Biochemist: Which surface of this Blastocatellia carbonic anhydrase does the helical minibinder cover?

Structural biologist: Mainly two stretches of loop and helix, one with a histidine and a leucine, the other with neighbouring phenylalanines. All structures and effects on binding here are computed, not measured.

Biochemist: The target sequence is: MESHTLYVSKTRLKDLASEAVVVHCSDHRFQASFYEFLTEGLRLASYALQAVPGGGHFVTLEHLMPKFFSVNLQSLSFLLKRTASPRVILIGHDDCLFFKERVQFFFTEPGFNQKQVANLKKAQNALQERLPGKHIELYFADSMENGAIQYKIIRQD

The starting binder is: NDDLEIEKYKKTFRRLFREMKEAYDRGDEKAFEKAYDEFIDESKKFKKKFPEYYNDPLMYEVMKDNPFFRKRFYPYL

Computed backbone of the complex, before any changes:
């Protein structure tokens, strides 16, 4: 094949099997931080990614946005099957524009991020019913005044 | 007779979106939550009985006269 090579990556192709399928928002401000958290914080050797506006919040939109829900659920199912991943990781994040515009109005919790946490807990429960053999984890990326991003575990309690 | 029942559900969904908007405008969080919970319950019943009509065109139709919801969920229609 006669072609001009523009770039050769330092990384090598990994096995198809992965430790998790990760669902997080496509918000460009968080992509590098999500990668850092997943690879250095959680020490995942590999994961499949589903980046969509609002991330895991799609799971609770079945009745308001049926096609958005069904397409994203099919994508998640495809990734889980092909990678044989035992884990689903949902990461919410501070200042999620999708949640602000589409979802927050359905919650009464006192703060914006507390509303997101409540919705992600509902998403976890709904996914667990559909995926009984998977372990579903919730994390939240909280931005600080100095621009740092800290990650918190969300627990059902 | 399915057509009549489906129109009854649509009327219910339009009412619930209207109630949600009215509760939102006056800051009545409990009334908003009640209307939303009823919408979810009725939508589940609708999906079970009429799965082929449970789609985005239906949701747009019941939201389109409520700009608060239409603009947020179907902004391009």
């Amino acid at each position: 094949m006669e072609s001009h090579t523009l770039y050769v990556s330092k990384t090598r192709l990994k096995d198809l099997a992965s430790e998790a399928v990760v669902v997080h928002c496509s918000d460009h401000r968080f992509q590098a931080s999500f990668y850092e958290f997943l690879t250095e914080g959680l020490r995942l050797a590999s994961y499949a990614l589903q980046a969509v506006p609002g991330g895991g919040h799609f799971v609770t939109l079945e009745h308001l946005m049926p096609k958005f829900f069904s397409v994203n659920l099919q994508s998640l199912s495809f990734l889980l099957k092909r990678t044989a991943s035992p884990r689903v990781i949902l990461i919410g994040h501070d200042d999620c524009l999708f949640f602000k515009e589409r979802v927050q109005f359905f919650f009464t919790e006192p703060g914006f991020n507390q509303k997101q946490v409540a919705n992600l807990k509902k998403a976890q429960n709904a996914l667990q019913e559909r995926l009984p053999g998977k372990h579903i984890e919730l994390y939240f990326a909280d931005s600080m005044e100095n621009g740092a991003i800290q990650y918190k575990i969300i627990r059902q309690d | 007779n399915d057509d009549l029942e489906i129109e009854k559900y649509k009327k219910t969904f339009r009412r619930l979106f209207r109630e949600m908007k009215e509760a939102y405008d006056r800051g009545d969080e409990k009334a908003f939550e009640k209307a939303y919970d009823e919408f979810i319950d009725e939508s589940k019943k609708f999906k079970k009985k009429f799965p082929e009509y449970y789609n985005d065109p239906l949701m747009y139709e019941v939201m389109k006269d409520n700009p608060f919801f239409r603009k947020r969920f179907y902004p391009y229609l």

The first trial makes the swaps E29D+S43A in the binder's second helix. What happens?

Structural biologist: Beforehand, E29 touches target T108 and S43 hydrogen-bonds to target H63. The modelled interface improves greatly, making this the running best. Both new residues keep those neighbours, but the serine's bond goes, as do some from binder Y54. The contacts don't explain the gain.

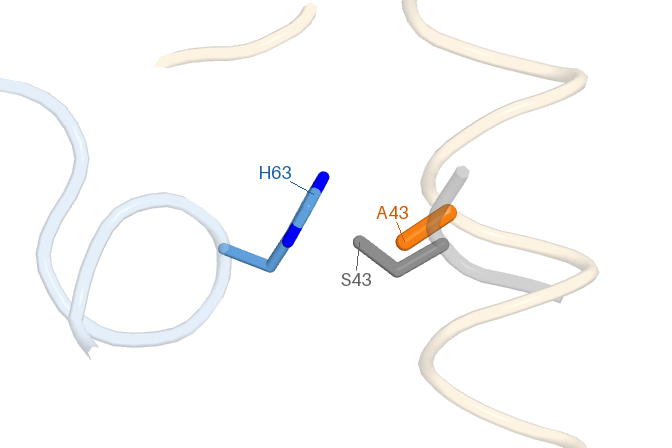
S43A beside target H63, with the old side chain gray, the new one orange and target residues blue. These views use one predicted model apiece and draw its polar contacts as dashes; the text goes by what most predictions agree on, which may be fewer bonds.

Biochemist: What about K44H+M59W+F73D?

Structural biologist: K44 touches target H63, M59 meets target P66, and fourth-helix F73 nestles among target L64, M65, R102, F105 and F106. The trial is predicted to impair binding severely. The pose shifts, H44 and W59 hydrogen-bond to H63, and D73 keeps only a salt bridge to R102. Putting a charge in that largely hydrophobic site is the likeliest cost.

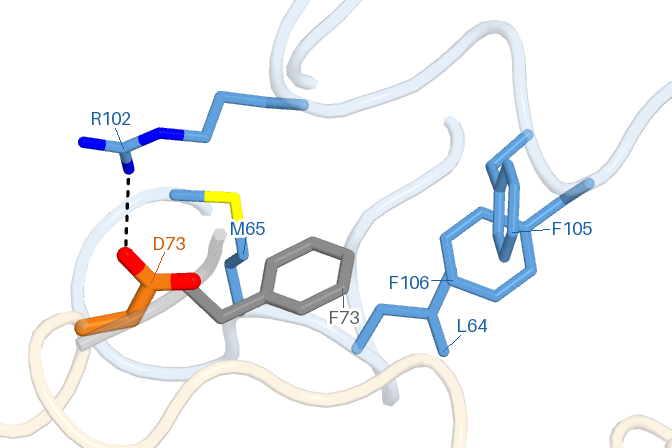
F73D with target L64, M65, R102, F105 and F106.

Biochemist: And A43S+K44E+Y54F?

Structural biologist: All three touch target H63; Y54, in a loop, also bonds to its backbone and contacts target P66. This is predicted to improve binding and becomes the running best. S43 and E44 hydrogen-bond to H63, while F54 lies against target E62, H63 and P66. Polar partners plus a ring may suit the histidine, despite E44 sitting near the like-charged E62.

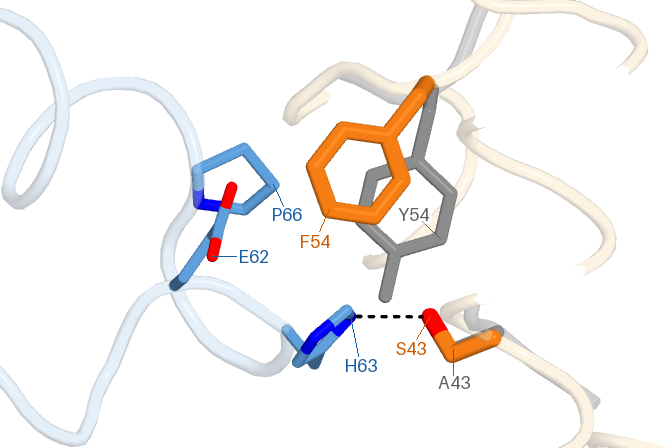
Y54F and A43S with target E62, H63 and P66.

Biochemist: How does Y9F+M59F fare?

Structural biologist: Y9 has no steady target contact, and third-helix M59 rests on target P66. The modelled interface deteriorates. F9 stays uninvolved, while F59 adds contact with target H63. A flexible methionine may fit better than a ring, though the contacts show no clear cause.

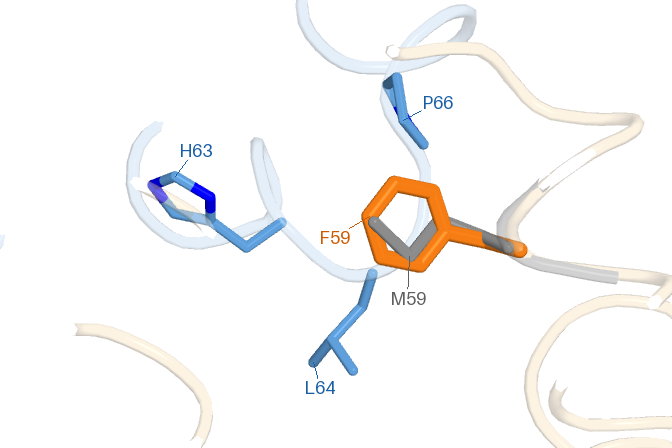
M59F with target H63, L64 and P66.

Biochemist: What does F54N+R72W do?

Structural biologist: F54 covers target E62, H63 and P66; fourth-helix R72 touches target F105 and bonds through its backbone to target R102. The pair is predicted to be very harmful. The binder cannot be placed reliably, so there are no new contacts to read. Losing either the ring or the flexible arginine could be responsible.

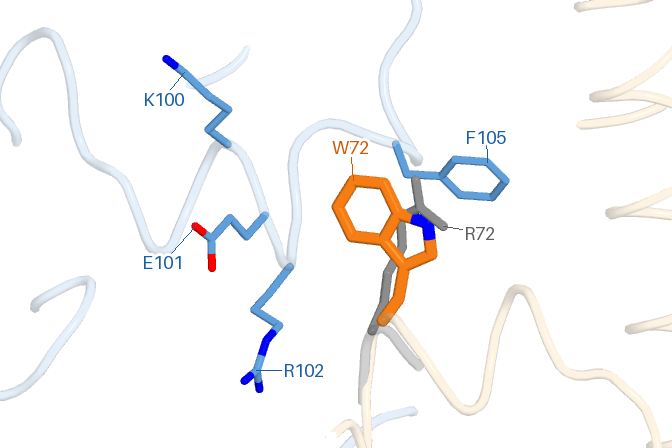
R72W with target K100, E101, R102 and F105.

Biochemist: And F39S+F54N+F69W?

Structural biologist: Besides F54, this changes F39, against target H63 and L64, and F69, against target F106. Predicted binding is greatly impaired, again without a trustworthy placement. Two rings give way to small polar groups, probably removing hydrophobic cover, although the bulkier tryptophan may contribute.

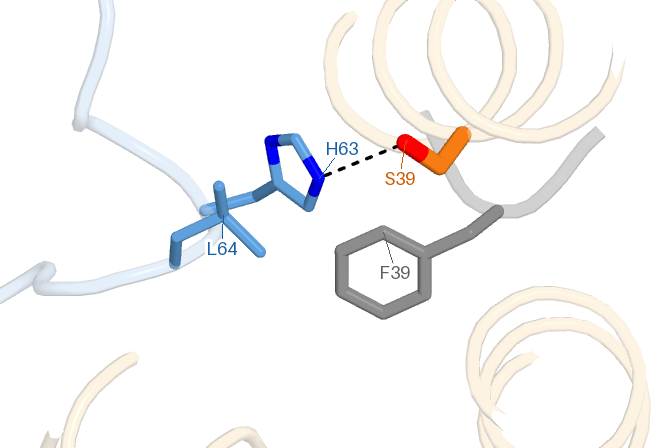
F39S with target H63 and L64.

Biochemist: What about Y24K+D29E?

Structural biologist: First-helix Y24 leans on target F105, and D29 on target T108. The modelled interface improves, giving a new running best. K24 hydrogen-bonds to the F105 backbone, E29 forms a salt bridge with target K115, and both touch target F106. Long side chains can lay their carbons against a ring while their tips reach polar partners, which may explain the gain.

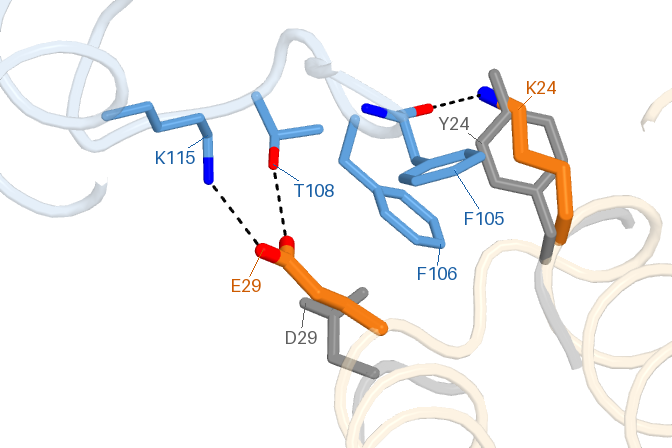
D29E and Y24K with target F105, F106, T108 and K115.

Biochemist: Next is I40S+R72L+Y74F.

Structural biologist: I40 touches target H63, R72 now bonds to the backbone of target E101 and Q104, and loop residue Y74 bonds to that of target L64. These swaps are predicted to impair binding badly. S40 only grazes H63, L72 retains just its backbone bond to target R102, and F74 loses steady contact. Neither leucine nor phenylalanine has a hydrogen-bonding side chain, a plausible cause.

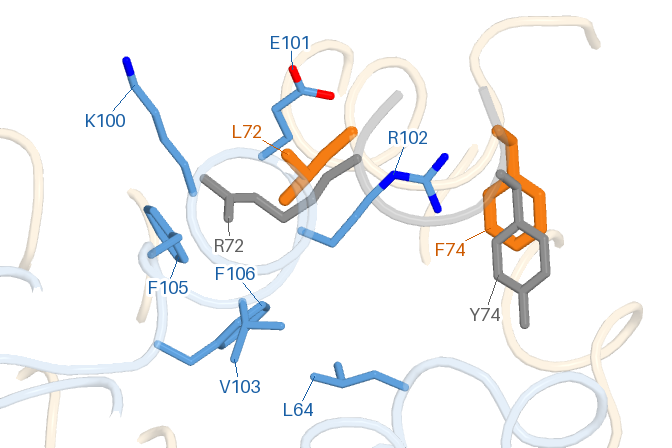
R72L and Y74F with target L64 and nearby residues including E101, R102 and F105.

Biochemist: What comes of K24R+E44D?

Structural biologist: K24 engages target F105 and F106, while E44 bonds to target H63. Although both charges are preserved, the modelled interface deteriorates sharply. D44 keeps its bond and R24 adds one to the backbone of target F107, but position 24 and binder E29 both leave F106, and E29 loses target K115. That rearrangement may outweigh the new bond.

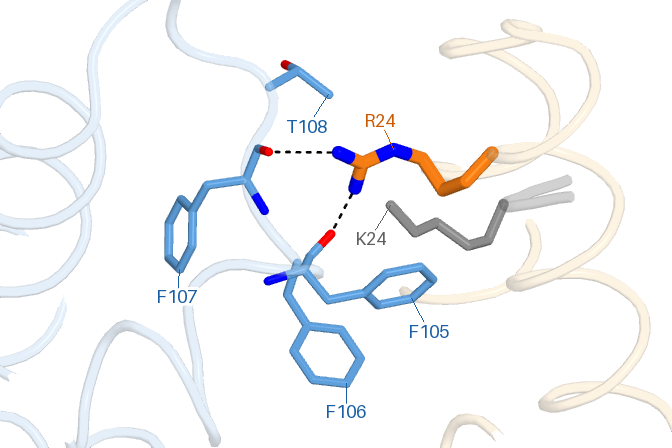
K24R with target F105, F106, F107 and T108.

Biochemist: And F39K+F69Q?

Structural biologist: F39 sits against target H63 and L64, and F69 now against target F105. The predicted harm is large, and no dependable binding arrangement emerges. Charged or polar groups probably suit these hydrophobic sites poorly, and could also unsettle the binder's fold.

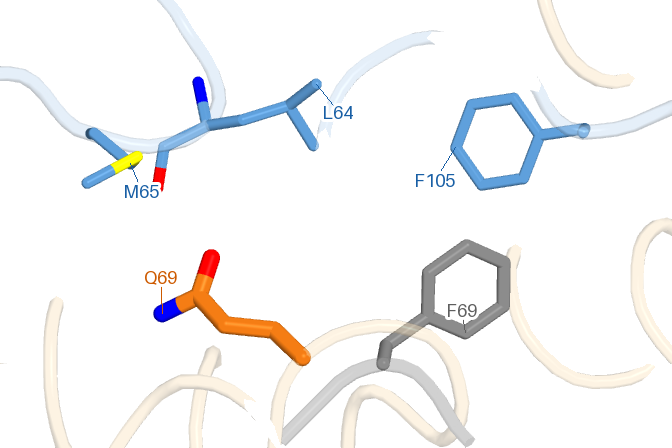
F69Q, with the variant laid onto the earlier design's pose, near target L64, M65 and F105.

Biochemist: How about F68L+R72S+Y74V?

Structural biologist: F68 touches target F105, while R72 and Y74 hold the target backbone. The modelled interface deteriorates greatly. L68 still meets F105, but S72 makes no lasting contact and V74 merely brushes target R102. The shorter side chains apparently cannot reach the former partners.

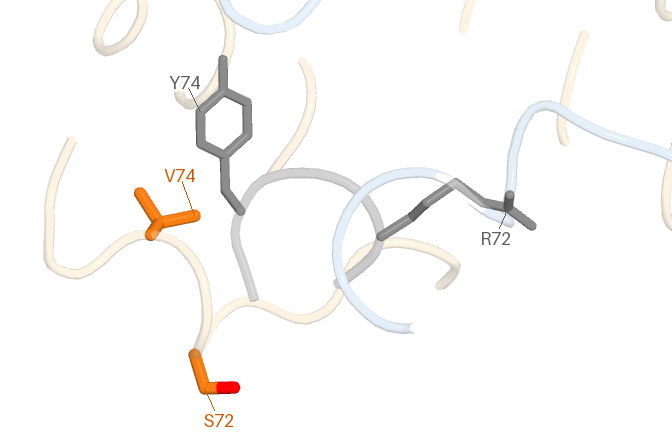
R72S and Y74V, with the old binder laid onto the new pose and no target residue close enough to draw.

Biochemist: What does M63F+F69L do?

Structural biologist: Binder M63, in the third helix, contacts target L64, and F69 contacts target F105. The combination is predicted to be very harmful. F63 hardly reaches L64, L69 stays on F105, and binder E29 loses its salt bridge. Both swaps stay hydrophobic, so shape seems to matter too.

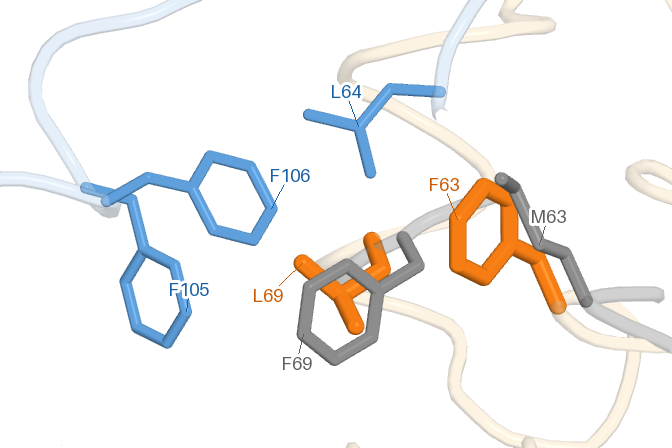
F69L and M63F with target L64, F105 and F106.

Biochemist: And E29L+F54G?

Structural biologist: E29 meets target F106 and K115; F54 covers target E62, H63 and P66. A large impairment of binding is predicted. L29 keeps F106 but cannot form the salt bridge, G54 loses steady contact, and binder D56 and Y74 lose their bonds to the target backbone. Glycine may leave a gap and loosen the loop.

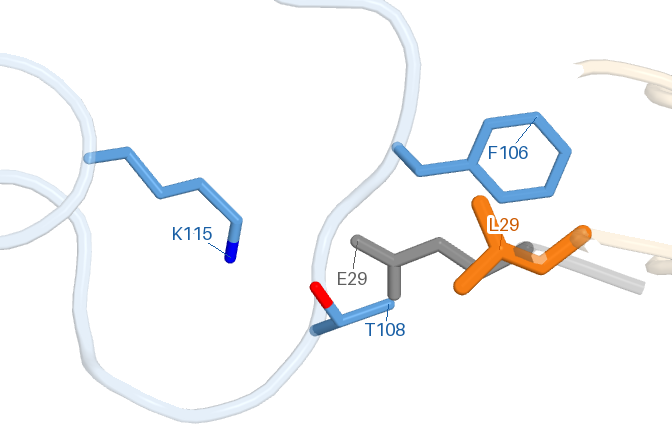
E29L with target F106, T108 and K115.

Biochemist: What about F54H+F69Y?

Structural biologist: These rings sit by target H63 and F105, respectively. The modelled interface deteriorates steeply. Yet both keep their neighbours, and H54 adds a hydrogen bond to H63, though binder F68 leaves F105. The contacts explain little; perhaps more polar rings cost more to bury.

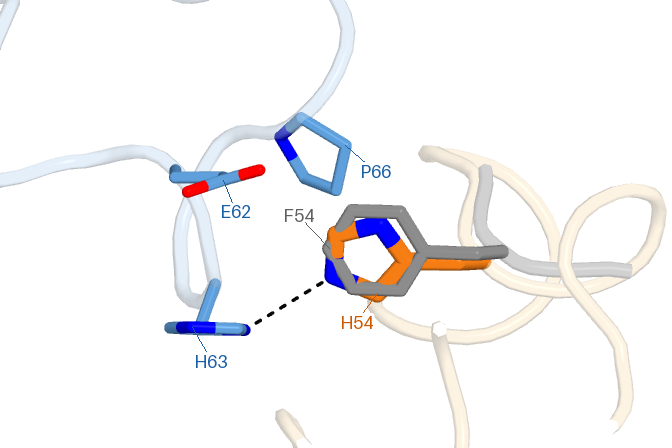
F54H with target E62, H63 and P66.

Biochemist: How does K24F+E44Y fare?

Structural biologist: K24 bonds to the backbone of target F105, and E44 to target H63. Together the swaps are predicted to be harmless but no real help, so the running best stands. Both bonds vanish, while F24 touches target F106 and Y44 touches H63. Ring contact, and removing the charge near target E62, may compensate.

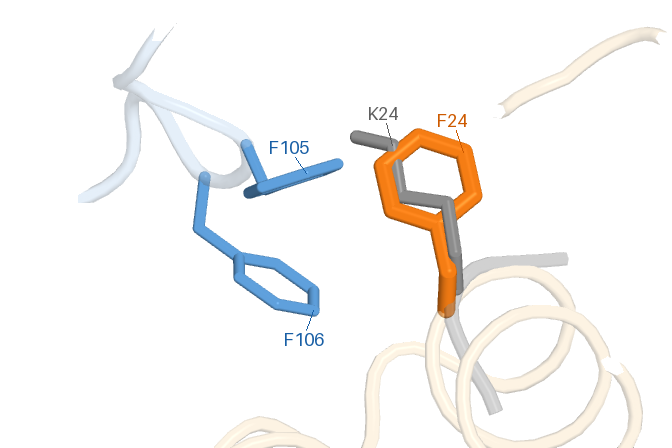
K24F with target F105 and F106.

Biochemist: And S43L+D56W+Y74F?

Structural biologist: S43 bonds to target H63, while D56 and Y74 bond to the backbone of target K67 and L64, respectively. This is predicted to impair binding severely, leaving the binder's position uncertain. Lost polar groups or added bulk could be to blame.

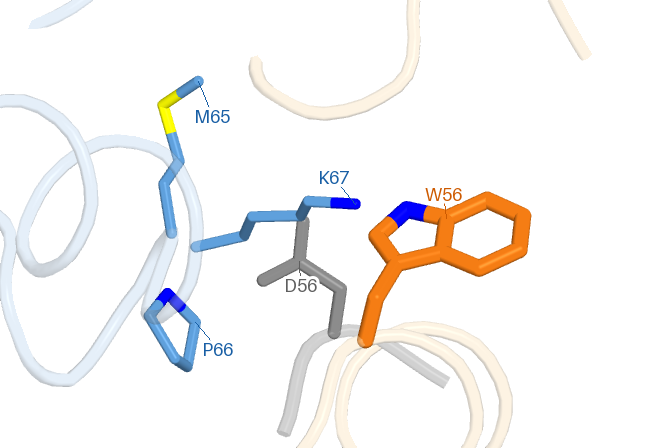
D56W, with the variant laid onto the earlier design's pose, near target M65, P66 and K67.

Biochemist: Which design is best overall?

Structural biologist: The one from the Y24K+D29E trial. Positions 29 and 43 have reverted, so it differs from the start by Y24K+K44E+Y54F. Its modelled interface is confident and greatly improved.

Its sequence is: NDDLEIEKYKKTFRRLFREMKEAKDRGDEKAFEKAYDEFIDESEKFKKKFPEYFNDPLMYEVMKDNPFFRKRFYPYL

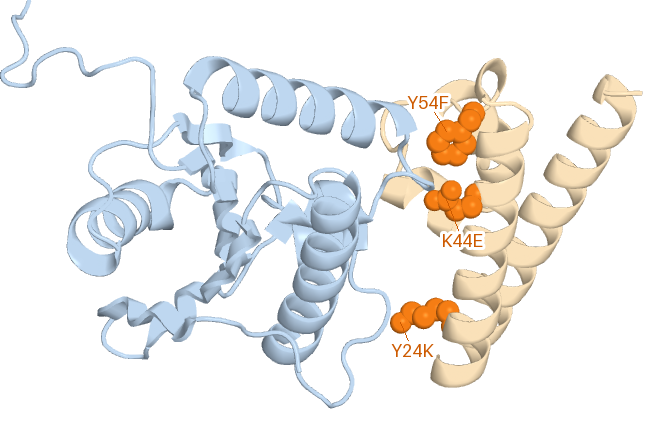
The whole final complex, with the target pale blue, the binder pale orange and side chains that differ from the start as orange spheres.

Biochemist: So what does this target want from a binder?

Structural biologist: The predictions favor hydrophobic cover over both stretches: binder F39, F54, M59 and M63 around target H63, L64 and P66, binder F32, F68 and F69 at the target's phenylalanines, and binder F73 spanning the two. They also favor keeping binder D56, R72 and Y74, which hydrogen-bond to the target backbone, and E29, which pairs with target K115. Binder positions 24 and 44 accept lysine and glutamate or, together, aromatic rings, while 43 accepts serine or alanine.

Because swaps come in groups, individual roles remain inferences. Still, the predictions argue against making the interface phenylalanines smaller or more polar, stripping the groups that bond to the target backbone, or assuming that a conservative swap is safe.